Engineer: The target is a cysteine methyltransferase from Eubacteriales, possibly a single domain of it: MNKEEIIEYCLTLKNTYKDCPFSDDFESVTMKHCENKKWFALLMNVNERLYLNIKTDPNYSDILRNTYDYIIPAYHMNKEHWNTIIVDEKVDKTLVKELIEQSYQLTR

The starting design is an 89-residue minibinder: GRKEVIERISEAINKHNSYESDQLLAILYKAAEDKNVPLEFLEIVLELVQSPKSERQKILKKLKKIVEEKPSLAKYYEAIAKIVNEIAN

What is the site like?

Analyst: The target offers nonpolar side chains, including Pro21, Phe22, Trp39, Leu42, Met44 and Met77, alongside polar loop residues such as His76 and Asn78. Its charged groups include Asp19, Lys32, Lys38 and Lys55. All structures and effects here come from computation, not experiment.

Engineer: How would binding shift if the binder took on alanine 26 to tryptophan?

Analyst: The starting design has no reliable placement, so the alanine's contacts are unknown. Binding would probably strengthen greatly, making this candidate the template for further edits. From helix 2, the tryptophan lies against the target's Pro21, Phe22, Ser28, Trp39, Leu42, Met44, His76 and Met77. It likely anchors the binder by filling a mostly nonpolar pocket.

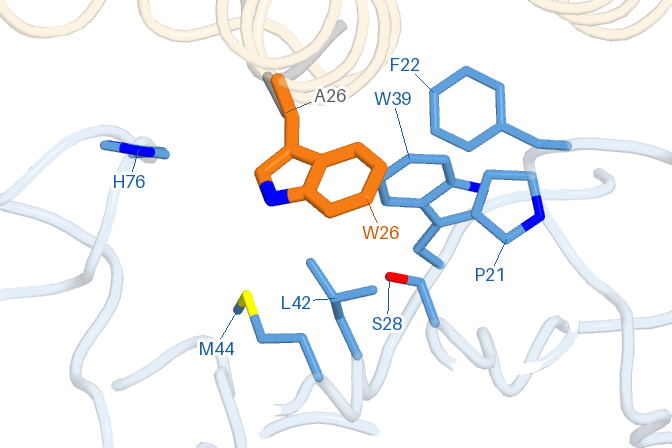
Alanine 26 to tryptophan, old side chain gray and new orange, with target Pro21, Phe22, Trp39, Leu42 and neighbours in blue. The close-ups each come from a single predicted structure, whose polar contacts are dashed; the text counts only contacts that most of the models share.

Engineer: Does histidine 16 to serine hurt binding?

Analyst: This loop histidine makes a backbone hydrogen bond to target Asn78. Predicted binding is essentially unchanged, and the template stays. Serine keeps that bond, which probably needs no particular side chain.

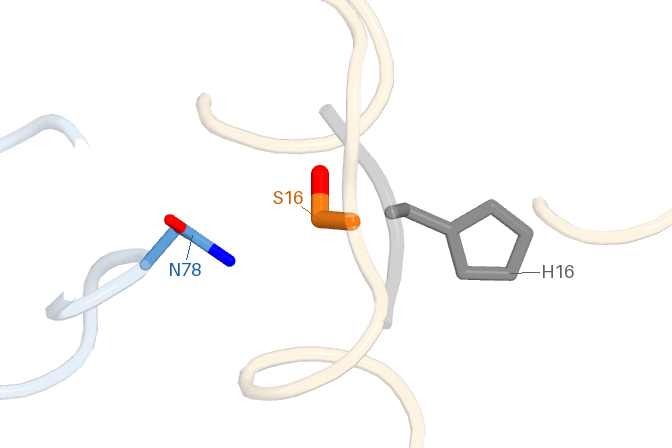
Histidine 16 to serine, beside target Asn78.

Engineer: True or false: glutamate 86 to lysine makes a weaker binder.

Analyst: The glutamate, in helix 5, forms a salt bridge with target Lys32, touches target Lys37 and sits near target Asp19. True, predicted binding is far weaker, so glutamate stays. The candidate has no dependable docking position, probably because the reversed charge turns attraction to those lysines into repulsion.

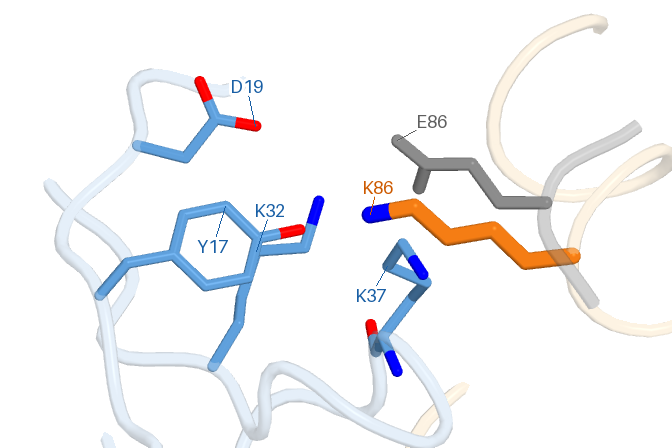
Glutamate 86 to lysine, laid onto the template's pose, with target Tyr17, Asp19, Lys32 and Lys37.

Engineer: What verdict would you give isoleucine 27 to phenylalanine?

Analyst: The isoleucine, in helix 2, rests on target Phe22. Strongly unfavourable; modelled binding drops sharply, and the edit is discarded. The binder can no longer be placed with confidence. The larger ring may crowd its neighbour, binder Trp26.

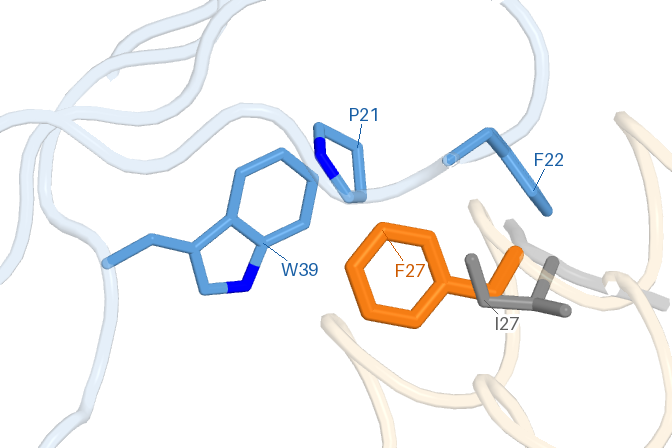
Isoleucine 27 to phenylalanine, with target Pro21, Phe22 and Trp39.

Engineer: How would binding shift with tyrosine 19 to aspartate?

Analyst: This helix 2 tyrosine leans on target Lys38. Binding would probably strengthen a great deal, and this becomes the template. Aspartate keeps that contact and forms salt bridges with the target's Lys38 and Lys55. Pairing with these positive charges seems to outweigh the hydrogen bonds lost elsewhere, to the target's His81 and Trp39.

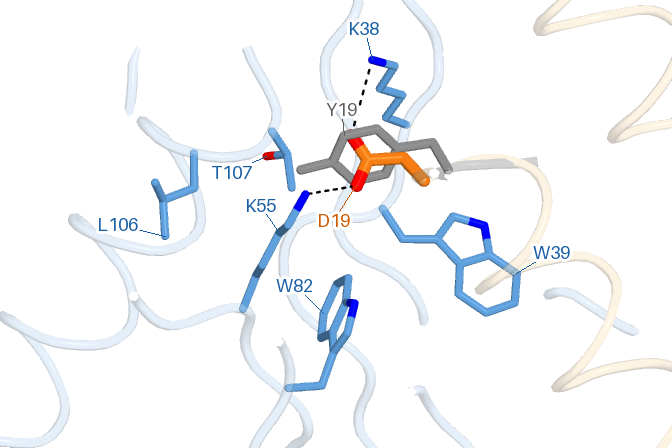
Tyrosine 19 to aspartate, with target Lys38, Trp39, Lys55 and Trp82.

Engineer: Does tyrosine 29 to glycine hurt binding?

Analyst: The tyrosine, also in helix 2, lies against target His76. No, computed binding is about the same, so the template stands. Glycine only grazes that histidine, but binder Glu33 now meets it and binder Ile83 reaches target Trp39, which may compensate.

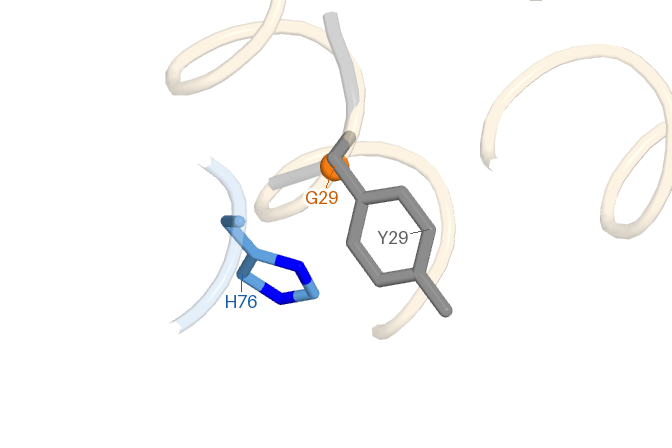
Tyrosine 29 to glycine, beside target His76.

Engineer: True or false: lysine 30 to tryptophan weakens binding.

Analyst: The lysine contacts target Phe22 from helix 2. True, binding is predicted to weaken, and lysine stays. The tryptophan reaches the target's Pro21, Phe22, Trp39, Leu42 and Met44, but binder Trp26 already touches all of those. The two bulky rings may compete for one pocket.

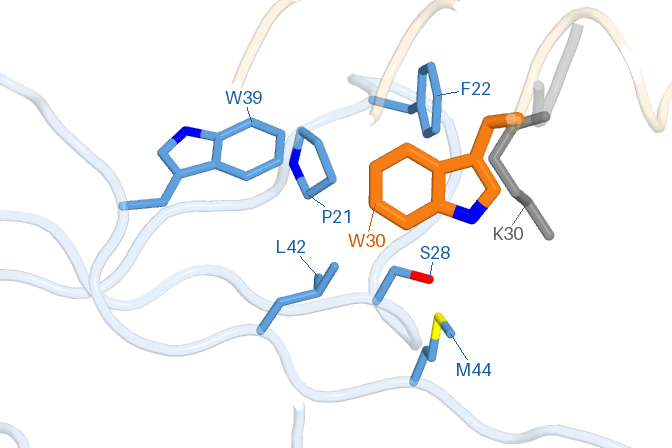
Lysine 30 to tryptophan, with target Pro21, Phe22, Trp39, Leu42 and Met44.

Engineer: What is your verdict on tyrosine 29 to alanine?

Analyst: The template's tyrosine still sits against target His76. Favourable; predicted binding goes up, and alanine is carried forward. It touches the same histidine, so contacts alone don't explain the gain. Perhaps alanine sheds unneeded bulk while supporting the helix, whereas glycine sheds it at the price of flexibility.

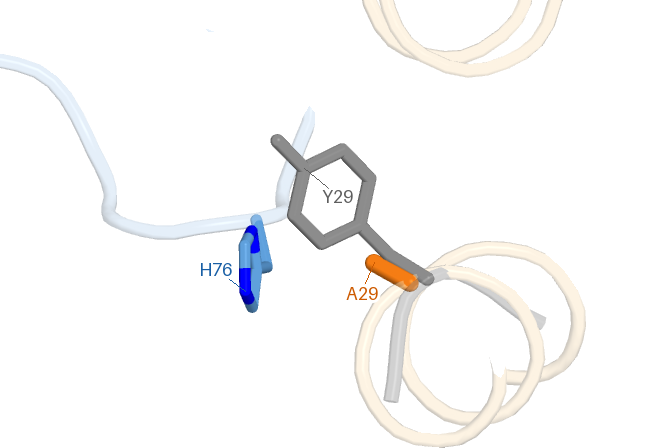
Tyrosine 29 to alanine, beside target His76.

Engineer: How would binding respond to leucine 25 to proline?

Analyst: The leucine, in helix 2, only brushes target His76. Binding would likely weaken severely, so leucine stays. Proline brushes it too, but the binder loses hydrogen bonds to the target's Asn78 and Lys79, plus packing between binder Asp19 and target Lys38. Lacking a backbone amide hydrogen, proline probably distorts the helix that carries the anchor.

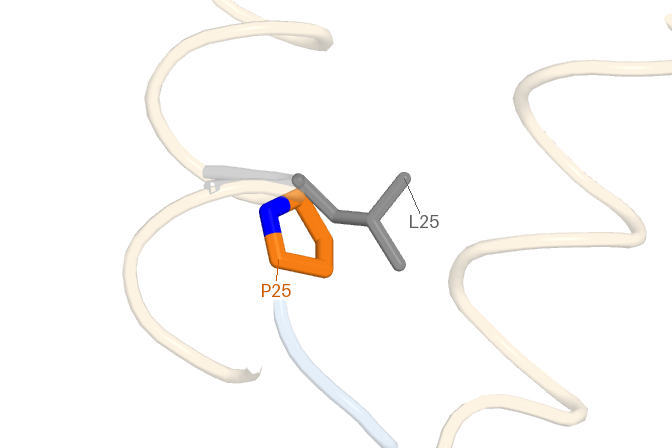
Leucine 25 to proline, with no target residue near enough to draw.

Engineer: Does isoleucine 87 to phenylalanine hurt binding?

Analyst: This helix 5 isoleucine scarcely reaches target Asn36. No, the edit is predicted to help, and it joins the template. The ring settles against target Lys38, although binder Ile27 loses touch with target Trp39. Covering the nonpolar stem of that lysine is a plausible source of the gain.

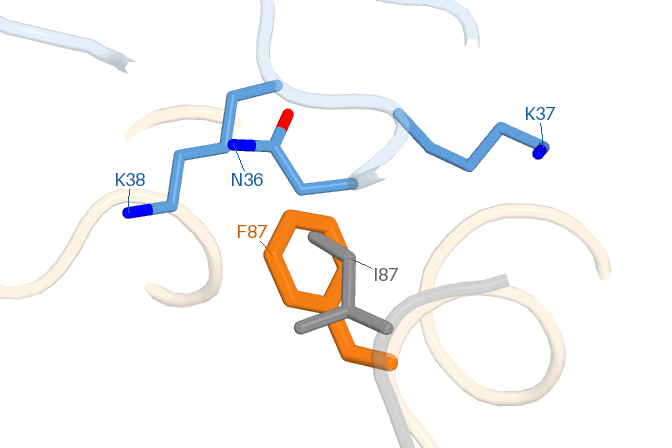
Isoleucine 87 to phenylalanine, with target Asn36, Lys37 and Lys38.

Engineer: True or false: on the present template, isoleucine 27 to phenylalanine weakens binding.

Analyst: The isoleucine still rests on target Phe22. True, modelled binding weakens, though less drastically than before, and isoleucine stays. The ring meets the target's Pro21, Phe22 and Trp39, but binder Trp26 loses the target's Ser28 and Met77, and binder Ala79 loses target Phe22. The added bulk appears to displace more useful packing.

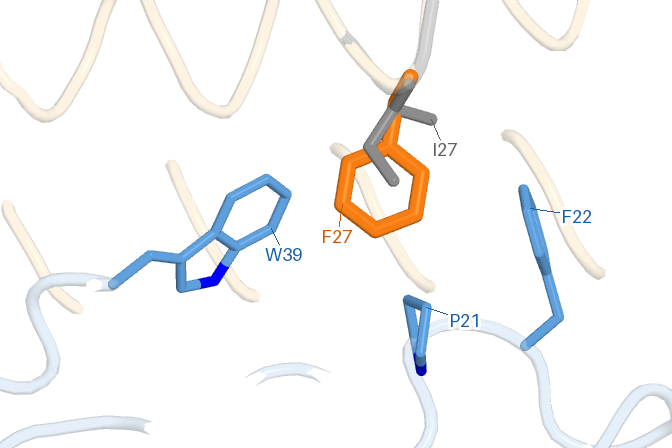
Isoleucine 27 to phenylalanine, near target Pro21, Phe22 and Trp39.

Engineer: What verdict does glutamate 78 to glutamine get?

Analyst: The glutamate, in helix 5, makes glancing contact with target Ser23. Neutral; predicted binding is flat, and the template holds. Glutamine hydrogen-bonds to that serine, perhaps merely replacing a bond to water.

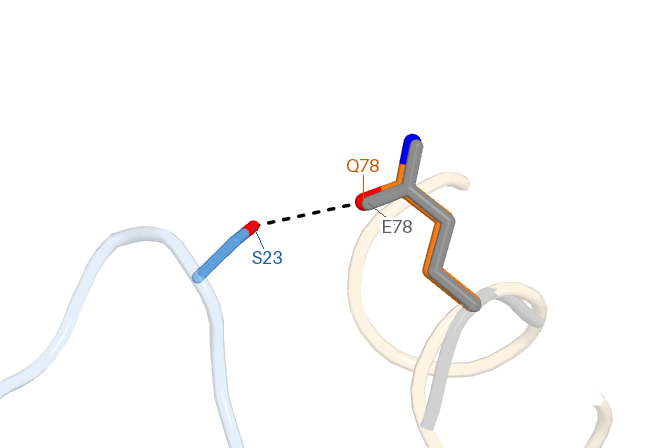
Glutamate 78 to glutamine, beside target Ser23.

Engineer: How would binding shift with tyrosine 76 to isoleucine?

Analyst: This helix 5 tyrosine presses against target Phe22. Binding would probably not shift, so tyrosine remains. Isoleucine hardly reaches that ring, suggesting the contact is dispensable while other binder residues cover it.

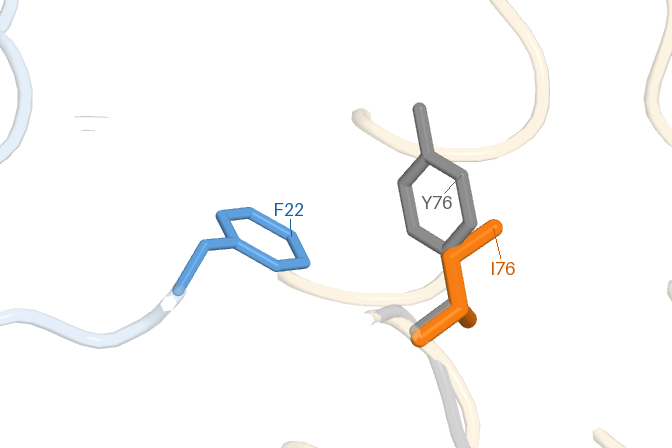
Tyrosine 76 to isoleucine, beside target Phe22.

Engineer: Does lysine 30 to arginine hurt binding?

Analyst: The lysine lies along target Phe22. No, expected binding is essentially unchanged, and lysine is kept. Arginine preserves that contact, adding a salt bridge to target Asp25 and a hydrogen bond to target Ser28. Binder Trp26 loses its contact with that serine, however, so the changes may cancel.

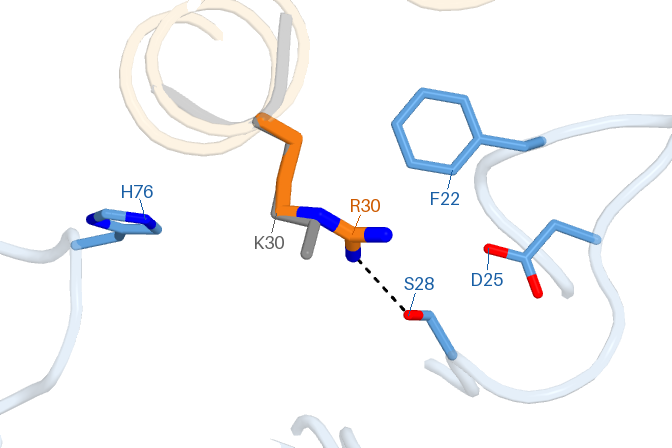
Lysine 30 to arginine, with target Phe22, Asp25, Ser28 and His76.

Engineer: True or false: asparagine 14 to glutamine makes a weaker binder.

Analyst: From helix 1, the asparagine makes a backbone hydrogen bond to target Asn78 and also bonds to the backbone of target Lys79. False; computed binding barely shifts, leaving the template as it is. Glutamine keeps both bonds and adds packing against that lysine, while binder Trp26 loses target Ser28. Either amide seems adequate.

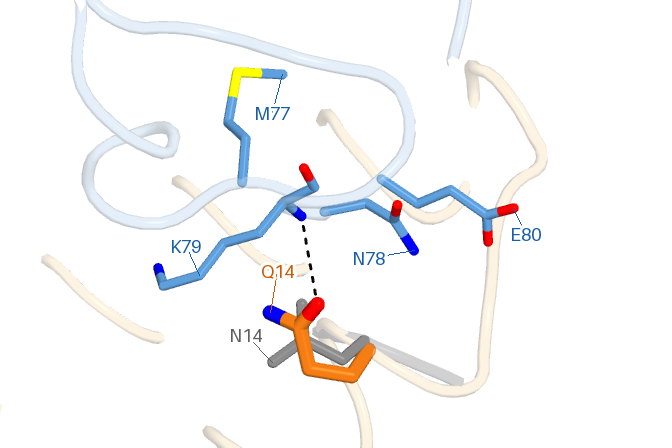
Asparagine 14 to glutamine, with target Met77, Asn78, Lys79 and Glu80.

Engineer: What verdict would you give tryptophan 26 to isoleucine?

Analyst: The tryptophan spans the target's pocket, from Pro21, Phe22 and Ser28 across Trp39, Leu42 and Met44 to His76 and Met77. Very unfavourable; predicted binding falls steeply, so tryptophan stays. Isoleucine retains only the target's Trp39, Met44, His76 and Met77. A short, branched side chain probably leaves the pocket underfilled.

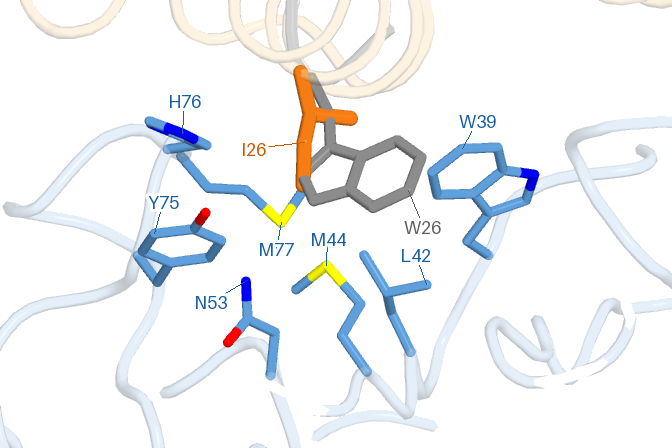
Tryptophan 26 to isoleucine, with target Trp39, Leu42, Met44, His76 and Met77.

Engineer: How would binding shift with tryptophan 26 to phenylalanine?

Analyst: The tryptophan starts with those same pocket contacts. Binding would probably hold steady, and the template is unchanged. On the target, phenylalanine gives up Pro21, Phe22 and Ser28, keeps the rest and adds Tyr75. Binder Lys30 gains contacts with the target's Tyr75 and His76, and binder Glu33 with the latter. A flat aromatic ring, perhaps helped by these adjustments, seems sufficient.

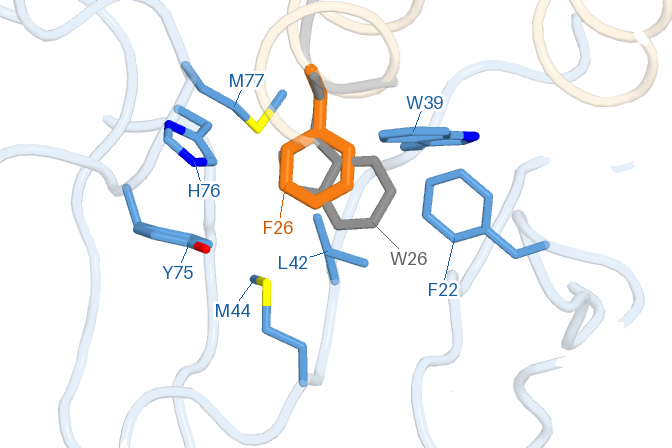
Tryptophan 26 to phenylalanine, with target Trp39, Leu42, Met44, Tyr75 and His76.

Engineer: Does asparagine 17 to threonine hurt binding?

Analyst: This loop asparagine rests against target His81. No, predicted binding stays about level, and asparagine is retained. Threonine only skims the target's Asn78 and His81, so the original contact probably contributes little.

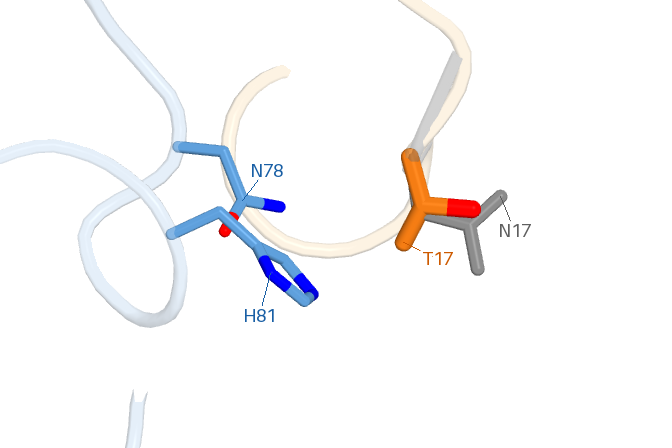
Asparagine 17 to threonine, with target Asn78 and His81.

Engineer: True or false: tryptophan 26 to glutamine weakens binding.

Analyst: The tryptophan occupies the pocket around the target's Phe22, Trp39 and Met44. True, modelled binding is far weaker, and tryptophan stays. Glutamine touches the target's Trp39, Leu42, His76 and Met77, while binder Asn14 loses its bond to target Lys79 and binder Asp22 its packing against target Trp82. A flexible polar amide is likely a poor substitute for a ring in such nonpolar surroundings.

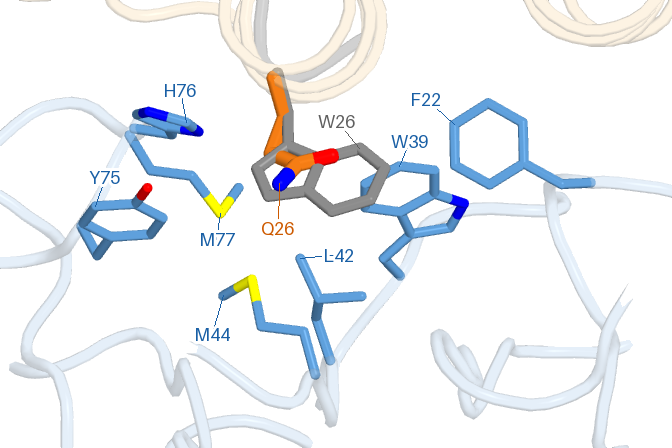
Tryptophan 26 to glutamine, with target Phe22, Trp39, Leu42, His76 and Met77.

Engineer: Which candidate ranks best overall?

Analyst: The one combining alanine 26 to tryptophan, tyrosine 19 to aspartate, tyrosine 29 to alanine and isoleucine 87 to phenylalanine. It has a confidently modelled interface and is predicted to bind far better than the start. Its sequence is: GRKEVIERISEAINKHNSDESDQLLWILAKAAEDKNVPLEFLEIVLELVQSPKSERQKILKKLKKIVEEKPSLAKYYEAIAKIVNEFAN

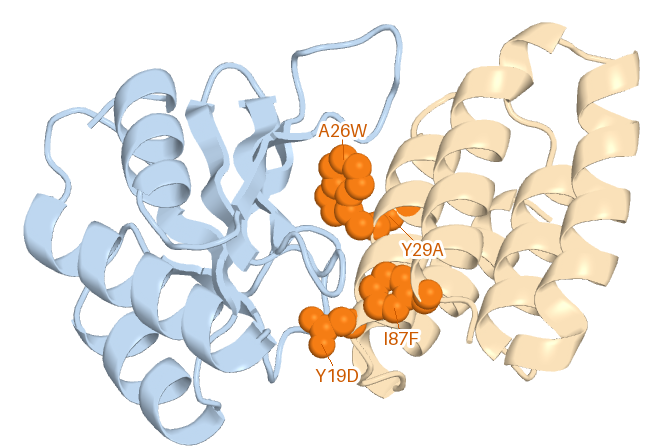
The whole final complex, target pale blue and binder pale orange, with side chains that differ from the start as orange spheres.

Engineer: What does this target want from a binder?

Analyst: The predictions favour an aromatic anchor at binder position 26, either tryptophan or phenylalanine, in the pocket around the target's Trp39, Leu42 and Met44. They also favour acids facing the target's lysines: binder Asp19 for Lys38 and Lys55, and binder Glu86 for Lys32. Alanine suits binder position 29, beside target His76, and phenylalanine suits position 87, against target Lys38. Binder positions 14, 16, 17, 76 and 78 tolerate the substitutions tried, without benefit.

They disfavour alanine, isoleucine or glutamine at the anchor, lysine at binder position 86 and proline at 25, within helix 2. They also disfavour extra rings near the anchor, preferring isoleucine at binder position 27 and lysine or arginine at 30, even though the rings can touch more of the target.